# Substitutions in a Nanobody Against an SH3 Domain-Containing Protein

The target is an SH3 domain-containing protein from Streptomyces gardneri.

Target sequence: MAELNSCGYDVAGSNVNLLSGAGTRHASLGHLTCGDQVDVERKSGGWYRVTLSERSRSGIRAGTVEWVAERHLKPSVCTQLPD

Starting nanobody, the first parent: EVQLVESGGGLVQPGGSLRLSCAASGRTIQELNVAWFRQAPGQEREFVAGIKKYSRIPLYADSVRGRFTNSRDNSKNTLYLQMNSLRAEDTAVYYCAANSKALRFLDRNPGEYDYWGQGTLVTVSS

Predicted complex (target, then binder):
């Protein structure tokens, strides 16, 4: 049963906070923006713990593990085999 | 320079289990996209399972989903493939492969991988 998308999640929005914990009271450690992709390791009450496989467009290092509100993430679609 | 060394292959009965290891050196395995491929005689290498760099979420070929578990142990710089409920059609040489590409999705095409181990033979036979 795949609750989380193995192809990762796309960031949908501008200036999406990366938080130090699940919830708006936690400190923002930086921002993600549309075009960034994350992998989700787990969720907690509307929040996803994400890992960046690449440096974000805003400069957040690859390997960063922090929290993002679920509403700002859309499952990536890994369609078609390469031609 | 990345070197990959597979181990853990052998002869096993149908329904049995094996755990393959792929020890990496030269670079930290967490920084690599890593995958297992297999090749049966007379066939092309096929994707089995893989994990994108920094990710903890493995991707599986449909033929092995639910039977194989792919994982990365960053402290040992090693990729593992736990193979359960083995079948005769799983018989193949298993290869560990890696690249460092910036990827939206993990490559399933063996031609996209830069580093390869020498392979470890898995034989499933009664």
């Amino acid at each position: 049963m795949a609750e989380l998308n193995s192809c990762g999640y796309d960031v949908a929005g501008s200036n999406v906070n990366l938080l130090s914990g699940a919830g708006t009271r936690h400190a923002s450690l930086g921002h993600l923006t549309c075009g960034d992709q994350v992998d989700v390791e787990r969720k907690s009450g509307g929040w996803y713990r994400v890992t960046l496989s690449e440096r974000s467009r805003s400069g957040i290092r690859a390997g960063t593990v922090e929290w993002v509100a679920e509403r700002h993430l859309k499952p990536s679609v890994c369609t078609q085999l390469p031609d | 320079e990345v070197q990959l060394v597979e181990s853990g292959g052998g002869l096993v009965q149908p329904g049995g289990s094996l755990r393959l290891s792929c020890a990496a050196s030269g670079r930290t395995i967490q920084e690599l996209n890593v995958a297992w491929f297999r090749q049966a005689p007379g066939q092309e290498r096929e994707f089995v399972a893989g994990i994108k760099k920094y990710s903890r979420i493995p991707l599986y070929a449909d033929s092995v989903r639910g039977r194989f578990t792919n994982s990365r142990d960053n402290s040992k710089n090693t990729l593992y493939l736990q193979m359960n409920s083995l079948r005769a059609e799983d018989t193949a040489v298993y290869y560990c492969a890696a690249n460092s590409k910036a990827l939206r999705f993990l490559d399933r095409n063996p031609g996209e991988y830069d580093y390869w181990g020498q392979g470890t033979l898995v034989t499933v036979s009664s």

Every structure and every outcome below is computed, predicted by modelling and judged at the binding interface, not measured in a laboratory.

1. The first mutant carries Lys53→Glu, Ser55→Lys and Pro58→Gln, all in the binder's CDR2 (numbering runs sequentially along each chain). In the parent, Lys53 forms a salt bridge with the target's Glu54 and a backbone hydrogen bond to its Ser53. Ser55 only grazes the target's Asp39 and Ser53, and Pro58 has no steady contact. Under these three substitutions, binding to the target is predicted to be far worse, and the parent is kept. The model finds no reliable placement for the variant. Glu53 would set a negative charge against the target's Glu54, a likely contributor, though the three changes are not separated.

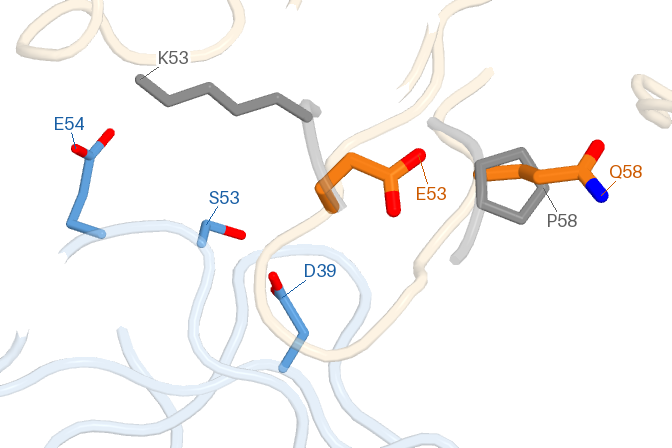
Close-up of Pro58→Gln and Lys53→Glu with the target's Asp39, Ser53 and Glu54; the old side chains are gray, the new ones orange and the target's residues blue. Each close-up shows one of several predicted models, with close polar atoms joined by dashes; a bond that most other predictions lack is treated as absent in the text.

2. The next mutant has a single substitution, Arg104→Gly in CDR3. The parent's Arg104 makes a salt bridge with the target's Asp10. All told, the Arg104→Gly variant is predicted to bind the target far more weakly, so the parent stands. Its pose cannot be trusted, so no new contacts can be read. Glycine has no side chain to answer the charge of Asp10, which probably explains the drop.

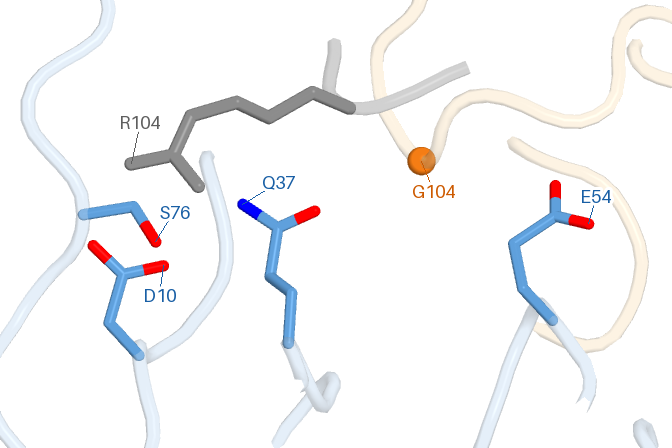
Close-up of Arg104→Gly with the target's Asp10, Gln37, Glu54 and Ser76.

3. This mutant combines Lys52→Gly, Lys53→Ser and Ser55→Asp in CDR2 with Phe105→Tyr in CDR3. In the parent, Lys52 hydrogen-bonds to the target's Gln37 and pairs with Asp39, while Lys53 pairs with Glu54. Ser55 touches Asp39 and Ser53 lightly, and Phe105 packs against Cys7, Ser76, Val77 and Cys78. In terms of binding, the combination is a large predicted step backward from the parent, which remains in place. The modelled interface is too uncertain to interpret. Two lysines facing acidic target residues are gone, a plausible cause, but the share of each substitution is unknown.

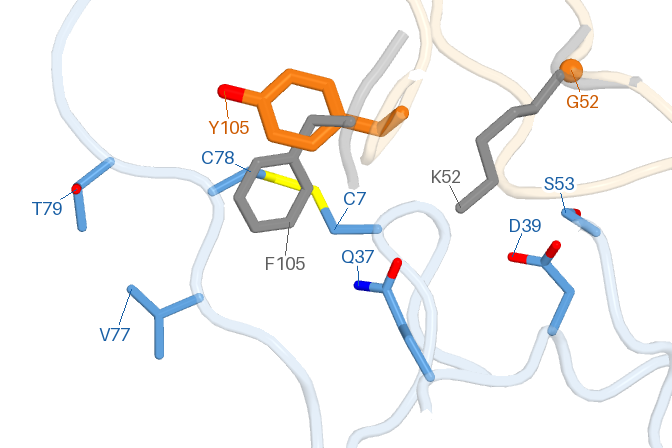
Close-up of Phe105→Tyr and Lys52→Gly with the target's Cys7, Gln37, Asp39, Ser53, Val77, Cys78 and Thr79.

4. Here two CDR2 residues change, Arg56→Pro and Leu59→Arg. The parent's Arg56 forms a salt bridge with the target's Glu41, and Leu59 has only a faint contact with Ser6. In terms of binding the target, the pair presumably leaves the binder about on par with the parent, and it is not carried forward. Pro56 now rests against Glu41 and Thr51. Arg59 packs on Asn5 and Ser6 and hydrogen-bonds to the backbone of Ser6, while the unchanged Ile57 gains a contact with Asp39. The polar reach of Arg59 may offset the lost salt bridge.

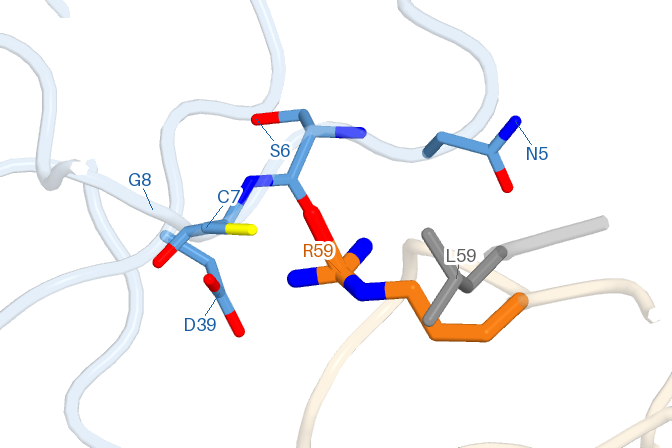
Close-up of Leu59→Arg with the target's Asn5, Ser6, Cys7, Gly8 and Asp39.

5. Four substitutions arrive together: Ile57→Val and Leu59→Ile in CDR2, Ala102→Val and Arg104→Glu in CDR3. In the parent, Ile57 packs on the target's Ser6 and Val40, Leu59 brushes Ser6, Ala102 brushes Glu54, and Arg104 pairs with Asp10. Swapping in all four is predicted to leave the binder a much weaker binder of the target, and the parent is retained. No dependable arrangement emerges for the new side chains. Glu104 would face Asp10 with a like charge, the likeliest problem, although the other three changes cannot be cleared.

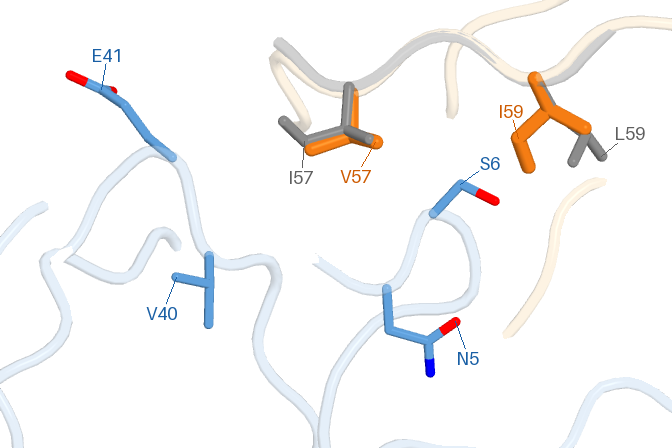
Close-up of Ile57→Val and Leu59→Ile with the target's Asn5, Ser6, Val40 and Glu41.

6. This mutant has Lys52→Ala, Ser55→Gly and Leu59→Val in CDR2, plus Phe105→Tyr in CDR3. The parent's Lys52 bonds to the target's Gln37 and Asp39, and Phe105 packs on Cys7, Ser76, Val77 and Cys78; Ser55 and Leu59 make only slight contacts, with Asp39 and Ser53 and with Ser6. The variant is set against the parent, and its predicted binding is found to be far inferior, so nothing carries over. Again the pose is unreliable. Alanine cannot replace the charge of Lys52 opposite Asp39, which may account for part of the loss.

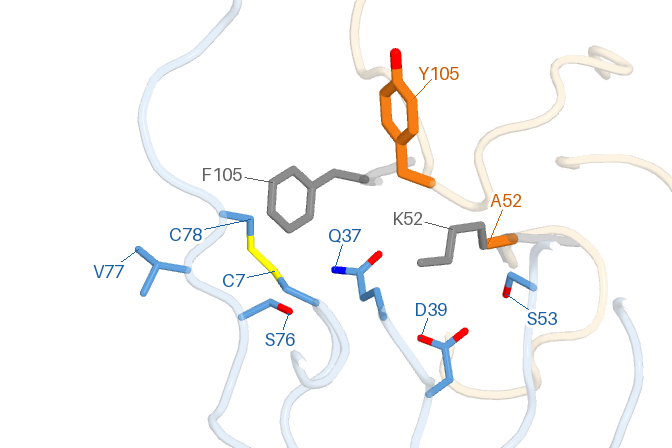
Close-up of Phe105→Tyr and Lys52→Ala with the target's Cys7, Gln37, Asp39, Ser53, Ser76, Val77 and Cys78.

7. Leu59→Arg in CDR2 joins Ala102→Arg, Leu103→Ile and Arg108→Leu in CDR3. In the parent, Leu59 and Ala102 lightly touch the target's Ser6 and Glu54 respectively, Leu103 makes a backbone hydrogen bond to Glu54, and Arg108 has no steady contact. Under these four substitutions, binding to the target is predicted to be better, and the variant becomes the new parent. Arg59 packs on Leu4 and hydrogen-bonds to the backbone of Thr79; Arg102 forms a salt bridge with Glu54; Ile103 keeps the backbone bond; Leu108 packs on Leu81. The added charge pairing and nonpolar contact probably help, but no single change can claim the gain.

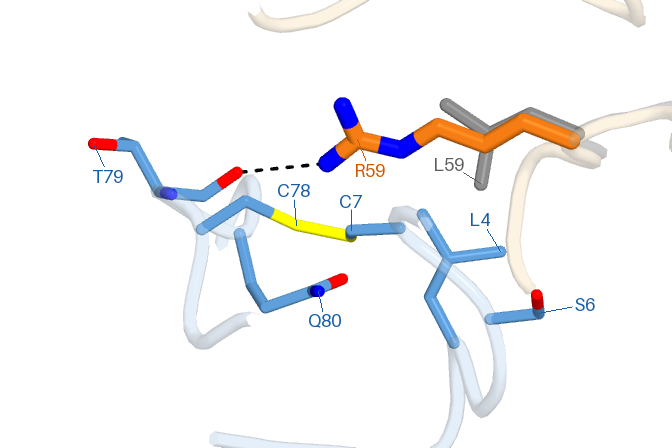
Close-up of Leu59→Arg with the target's Leu4, Ser6, Cys7, Cys78, Thr79 and Gln80.

8. From the new parent, this mutant takes Arg59→Leu in CDR2 and Arg102→Lys, Phe105→Tyr and Asp107→Asn in CDR3. The parent's Arg59 contacts the target's Leu4 and Thr79, Arg102 pairs with Glu54, Phe105 packs on Cys7, Ser76 and Cys78, and Asp107 has no steady partner. All told, the variant is predicted to bind the target far more weakly, and the parent stays. The model offers no firm view of the altered contacts. Losing the polar side chain of Arg59 may matter, but Lys102 keeps its positive charge, and the causes remain tangled.

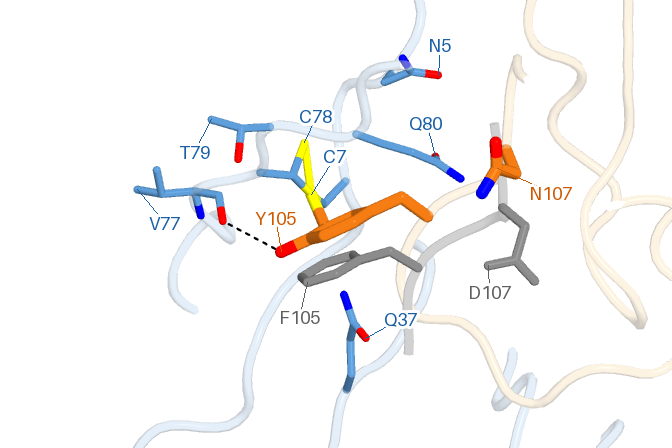
Close-up of Phe105→Tyr and Asp107→Asn with the target's Asn5, Cys7, Gln37, Val77, Cys78, Thr79 and Gln80.

9. Tyr54→Met in CDR2 stands alone. The parent's Tyr54 packs on the target's Ser53, Ala62 and Gly63. In terms of binding, Tyr54→Met is a large predicted step backward from the parent, which is kept. The variant's placement is not trustworthy. Methionine is nonpolar but lacks an aromatic ring, so the flat face of tyrosine is probably what this spot misses.

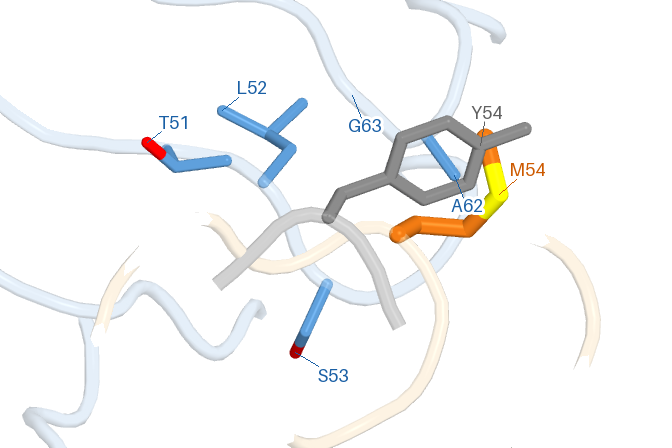
Close-up of Tyr54→Met with the target's Thr51, Leu52, Ser53, Ala62 and Gly63.

10. Another single substitution, Phe105→Gln, falls in CDR3. The parent's Phe105 packs on the target's Cys7, Ser76 and Cys78. In terms of binding the target, Phe105→Gln presumably makes the binder superior to the parent, and it is carried forward. Gln105 still packs on Cys7 and now hydrogen-bonds to the backbones of Val77 and Thr79 and to the side chain of Thr79. Elsewhere, Arg104 gains a bond to the backbone of Gly35 and Leu108 a backbone bond to Gln80, while Lys52 loses its bond to Gln37. The likely advantage is an amide side chain that can hydrogen-bond where phenylalanine's cannot.

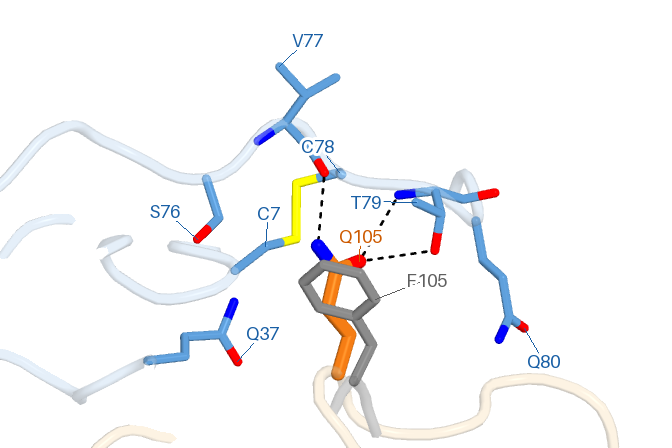
Close-up of Phe105→Gln with the target's Cys7, Gln37, Ser76, Val77, Cys78, Thr79 and Gln80.

11. Lys53→Gln in CDR2 is paired with Arg102→Glu in CDR3. In the parent, both residues form salt bridges with the target's Glu54, and Lys53 adds a backbone hydrogen bond to Ser53. Swapping in both is predicted to leave the binder a much weaker binder of the target, so the parent is unchanged. The new contacts cannot be read with any assurance. One positive charge is neutralized and the other reversed beside Glu54, which plausibly accounts for the loss, though not for how it divides.

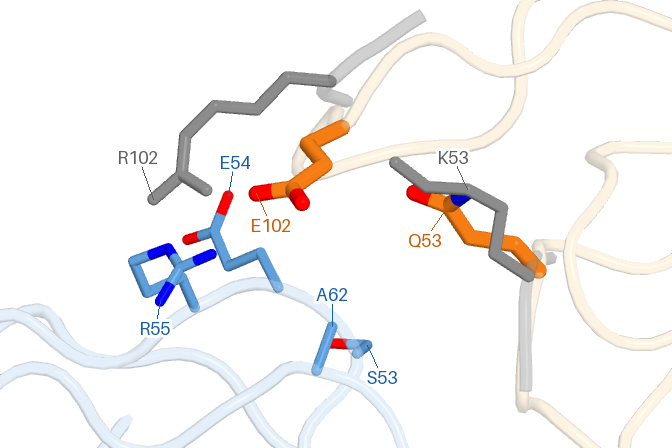
Close-up of Arg102→Glu and Lys53→Gln with the target's Ser53, Glu54, Arg55 and Ala62.

12. Lys52→Arg is a lone, charge-preserving substitution in CDR2. The parent's Lys52 forms a salt bridge with the target's Asp39. The variant is set against the parent, and its predicted binding is found to be far inferior; the parent holds. The modelled pose is not secure. Charge alone cannot explain this result. Arginine's greater bulk may be at fault, but the contacts do not settle it.

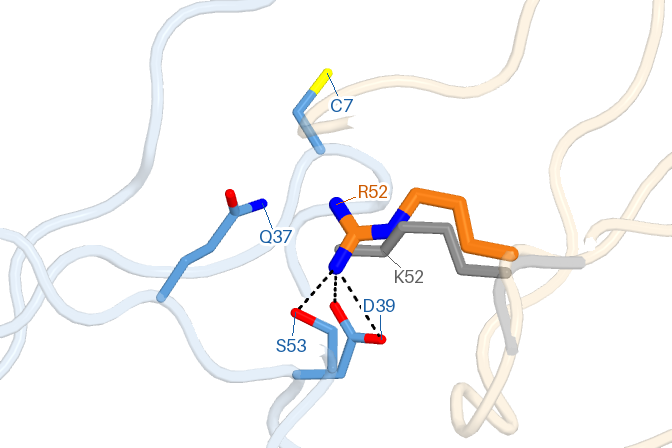
Close-up of Lys52→Arg with the target's Cys7, Gln37, Asp39 and Ser53.

13. Tyr54→Phe in CDR2 accompanies Lys101→Arg in CDR3. The parent's Tyr54 packs on the target's Ser53, Ala62 and Gly63, and Lys101 has a marginal contact with Glu54. Under this pair, binding to the target is predicted to be essentially unaffected, and the parent is retained. Phe54 packs on the same three residues, and Arg101 touches Glu54 as lightly as before. Keeping the aromatic ring probably preserves the contact; the hydroxyl appears dispensable.

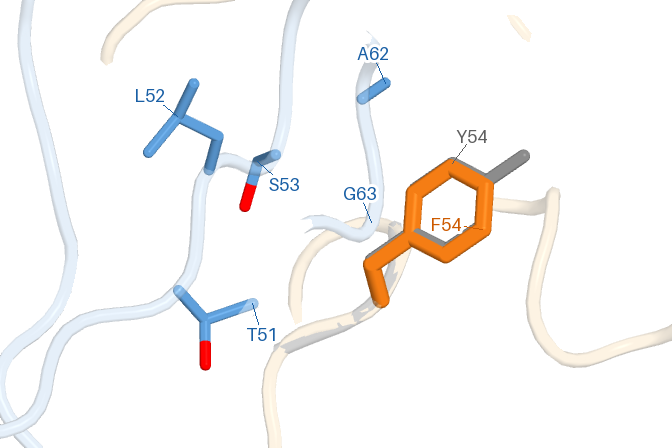
Close-up of Tyr54→Phe with the target's Thr51, Leu52, Ser53, Ala62 and Gly63.

14. Three CDR2 residues change: Lys53→His, Ile57→Arg and Arg59→Gly. In the parent, Lys53 bonds to the target's Ser53 and Glu54, Ile57 packs on Val40 and Glu41, and Arg59 packs on Cys7 and Cys78 and hydrogen-bonds to the backbone of Gln80. All told, the variant is predicted to bind the target far more weakly and is set aside. Its interface is not reliably resolved. Glycine gives up every side-chain contact of Arg59, and histidine is a weaker positive partner than lysine; either could contribute.

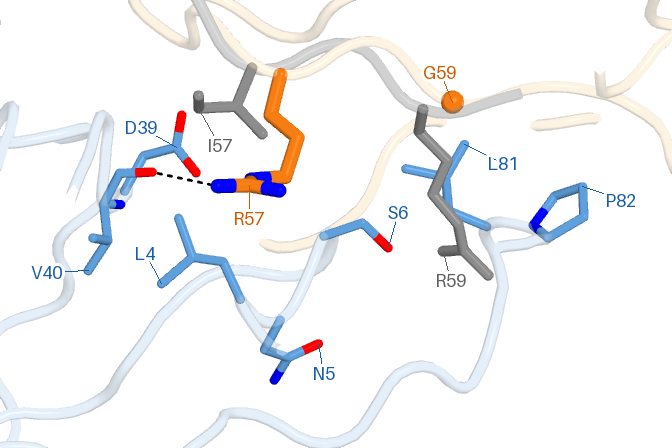
Close-up of Ile57→Arg and Arg59→Gly with the target's Leu4, Asn5, Ser6, Asp39, Val40, Leu81 and Pro82.

15. Arg56→His in CDR2 comes with Arg104→Gln in CDR3. The parent's Arg56 pairs with the target's Glu41, though it lies near the like-charged Arg49. Arg104 pairs with Asp10, bonds to the backbone of Gly35 and packs on Gln37. In terms of binding, the pair is a large predicted step backward from the parent, which stays. His56 only packs on Glu41, Gln104 only packs on Gln37, and Ile57 loses its contacts with Val40 and Glu41. The loss of both salt bridges is the probable reason.

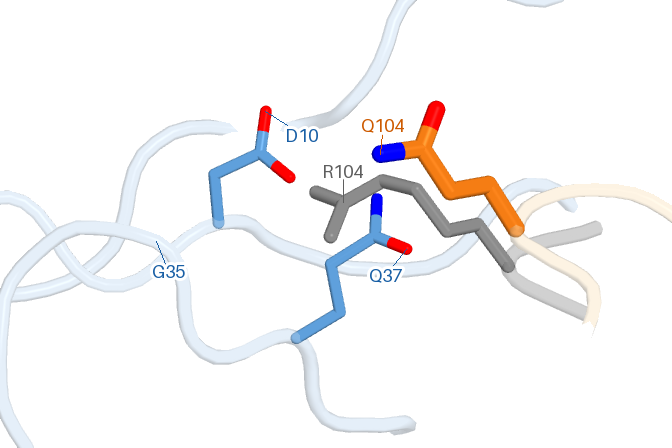
Close-up of Arg104→Gln with the target's Asp10, Gly35 and Gln37.

16. Gln30→Arg in CDR1 is combined with Pro58→Ala in CDR2. In the parent, Gln30 has no steady contact and Pro58 barely meets the target's Asn5. In terms of binding the target, the pair presumably makes the binder superior to the parent, and it becomes the new parent. Arg30 hydrogen-bonds to the backbone of Gly63, while Ala58 keeps the same marginal contact. The new polar bond is the more visible explanation, but the substitutions were not tested apart.

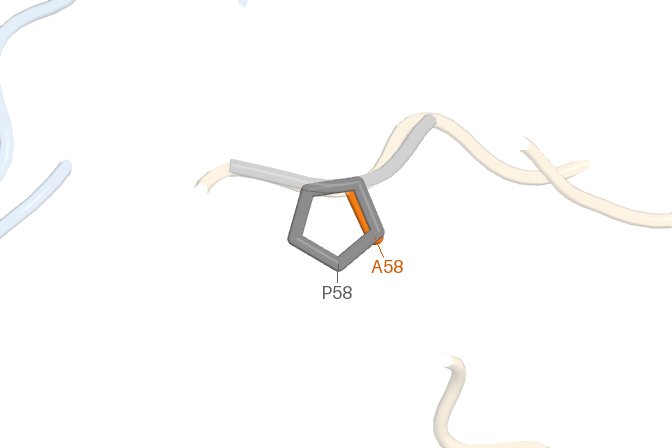
Close-up of Pro58→Ala, with no target residue close enough to be drawn.

17. Tyr54→Arg and Ser55→Gly are neighbors in CDR2. The parent's Tyr54 packs on the target's Ser53, Ala62 and Gly63, and Ser55 packs on and hydrogen-bonds to Asp39. Swapping in both is predicted to leave the binder a much weaker binder of the target, and the parent is kept. No credible set of new contacts emerges. The aromatic ring and the serine hydroxyl are both lost, and either loss may be to blame.

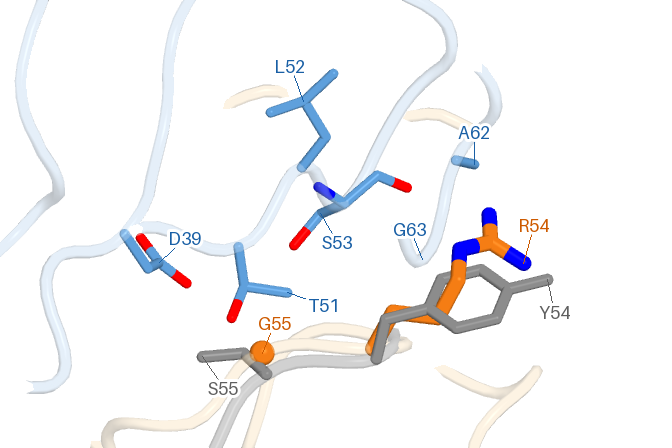
Close-up of Tyr54→Arg and Ser55→Gly with the target's Asp39, Thr51, Leu52, Ser53, Ala62 and Gly63.

18. This mutant joins Val34→Met in CDR1, Ile57→Asn in CDR2 and Leu106→Met in CDR3. In the parent, Val34 has no steady contact, Ile57 packs on the target's Val40 and Glu41, and Leu106 grazes Gln80. The variant is set against the parent, and its predicted binding is found to be superior, so it is carried forward. Asn57 hydrogen-bonds to the backbone of Val40, while Met34 and Met106 have no steady contacts. Lys52 gains packing on Ser53, and Arg59 shifts its hydrogen bonds from Gln80 to Thr79. Asparagine's polar side chain may help, but the gain belongs to the group.

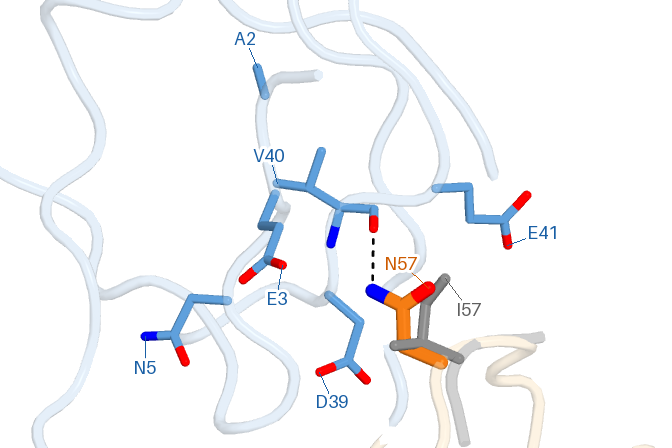
Close-up of Ile57→Asn with the target's Ala2, Glu3, Asn5, Asp39, Val40 and Glu41.

This last variant is the overall best, predicted to bind far better than the starting nanobody.

Final sequence: EVQLVESGGGLVQPGGSLRLSCAASGRTIRELNMAWFRQAPGQEREFVAGIKKYSRNARYADSVRGRFTNSRDNSKNTLYLQMNSLRAEDTAVYYCAANSKRIRQMDLNPGEYDYWGQGTLVTVSS

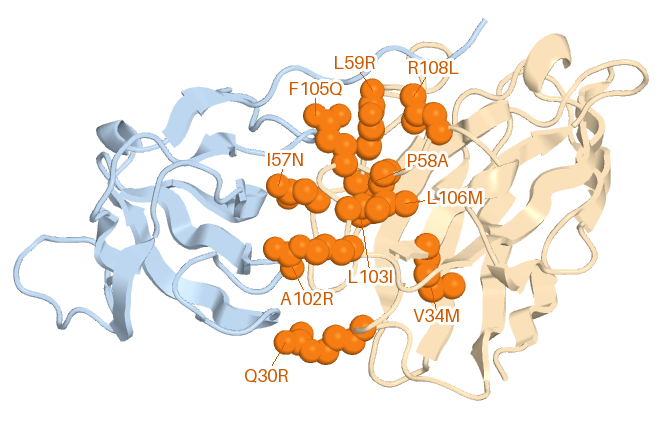
The whole final complex, with the target pale blue, the binder pale orange and the side chains that differ from the start shown as orange spheres.

What this target wants, as the predictions see it, is positive charge placed precisely against its acidic residues. They favor lysine at binder position 52, facing Asp39; even arginine falls far short there. They favor lysine at 53 and arginine at 102, both facing Glu54, although alternatives at these two positions were tried only in combinations. Arginine at 104, facing Asp10, has firmer support, since glycine alone costs a great deal.

Position 54 calls for an aromatic ring: phenylalanine appears to serve as well as tyrosine, while methionine does not. Position 105 favors glutamine, which hydrogen-bonds around Val77 and Thr79; tyrosine appeared only in poorly ranked groups, so its own effect is unknown. Arginine at 59 and asparagine at 57 suit nearby polar and backbone groups, and arginine at 30 may add a bond to Gly63, but all three gained favor in company. Serine at 55 is best left alone, with the same caution. Position 56 is less clear: proline came out about even beside a helpful-looking Arg59, whereas histidine fell in a pair that also disrupted Arg104.

The predictions advise against removing or reversing the positive charges that face Asp10, Asp39 and Glu54, against giving up the ring at 54, and against assuming that a similar charge is an equivalent side chain.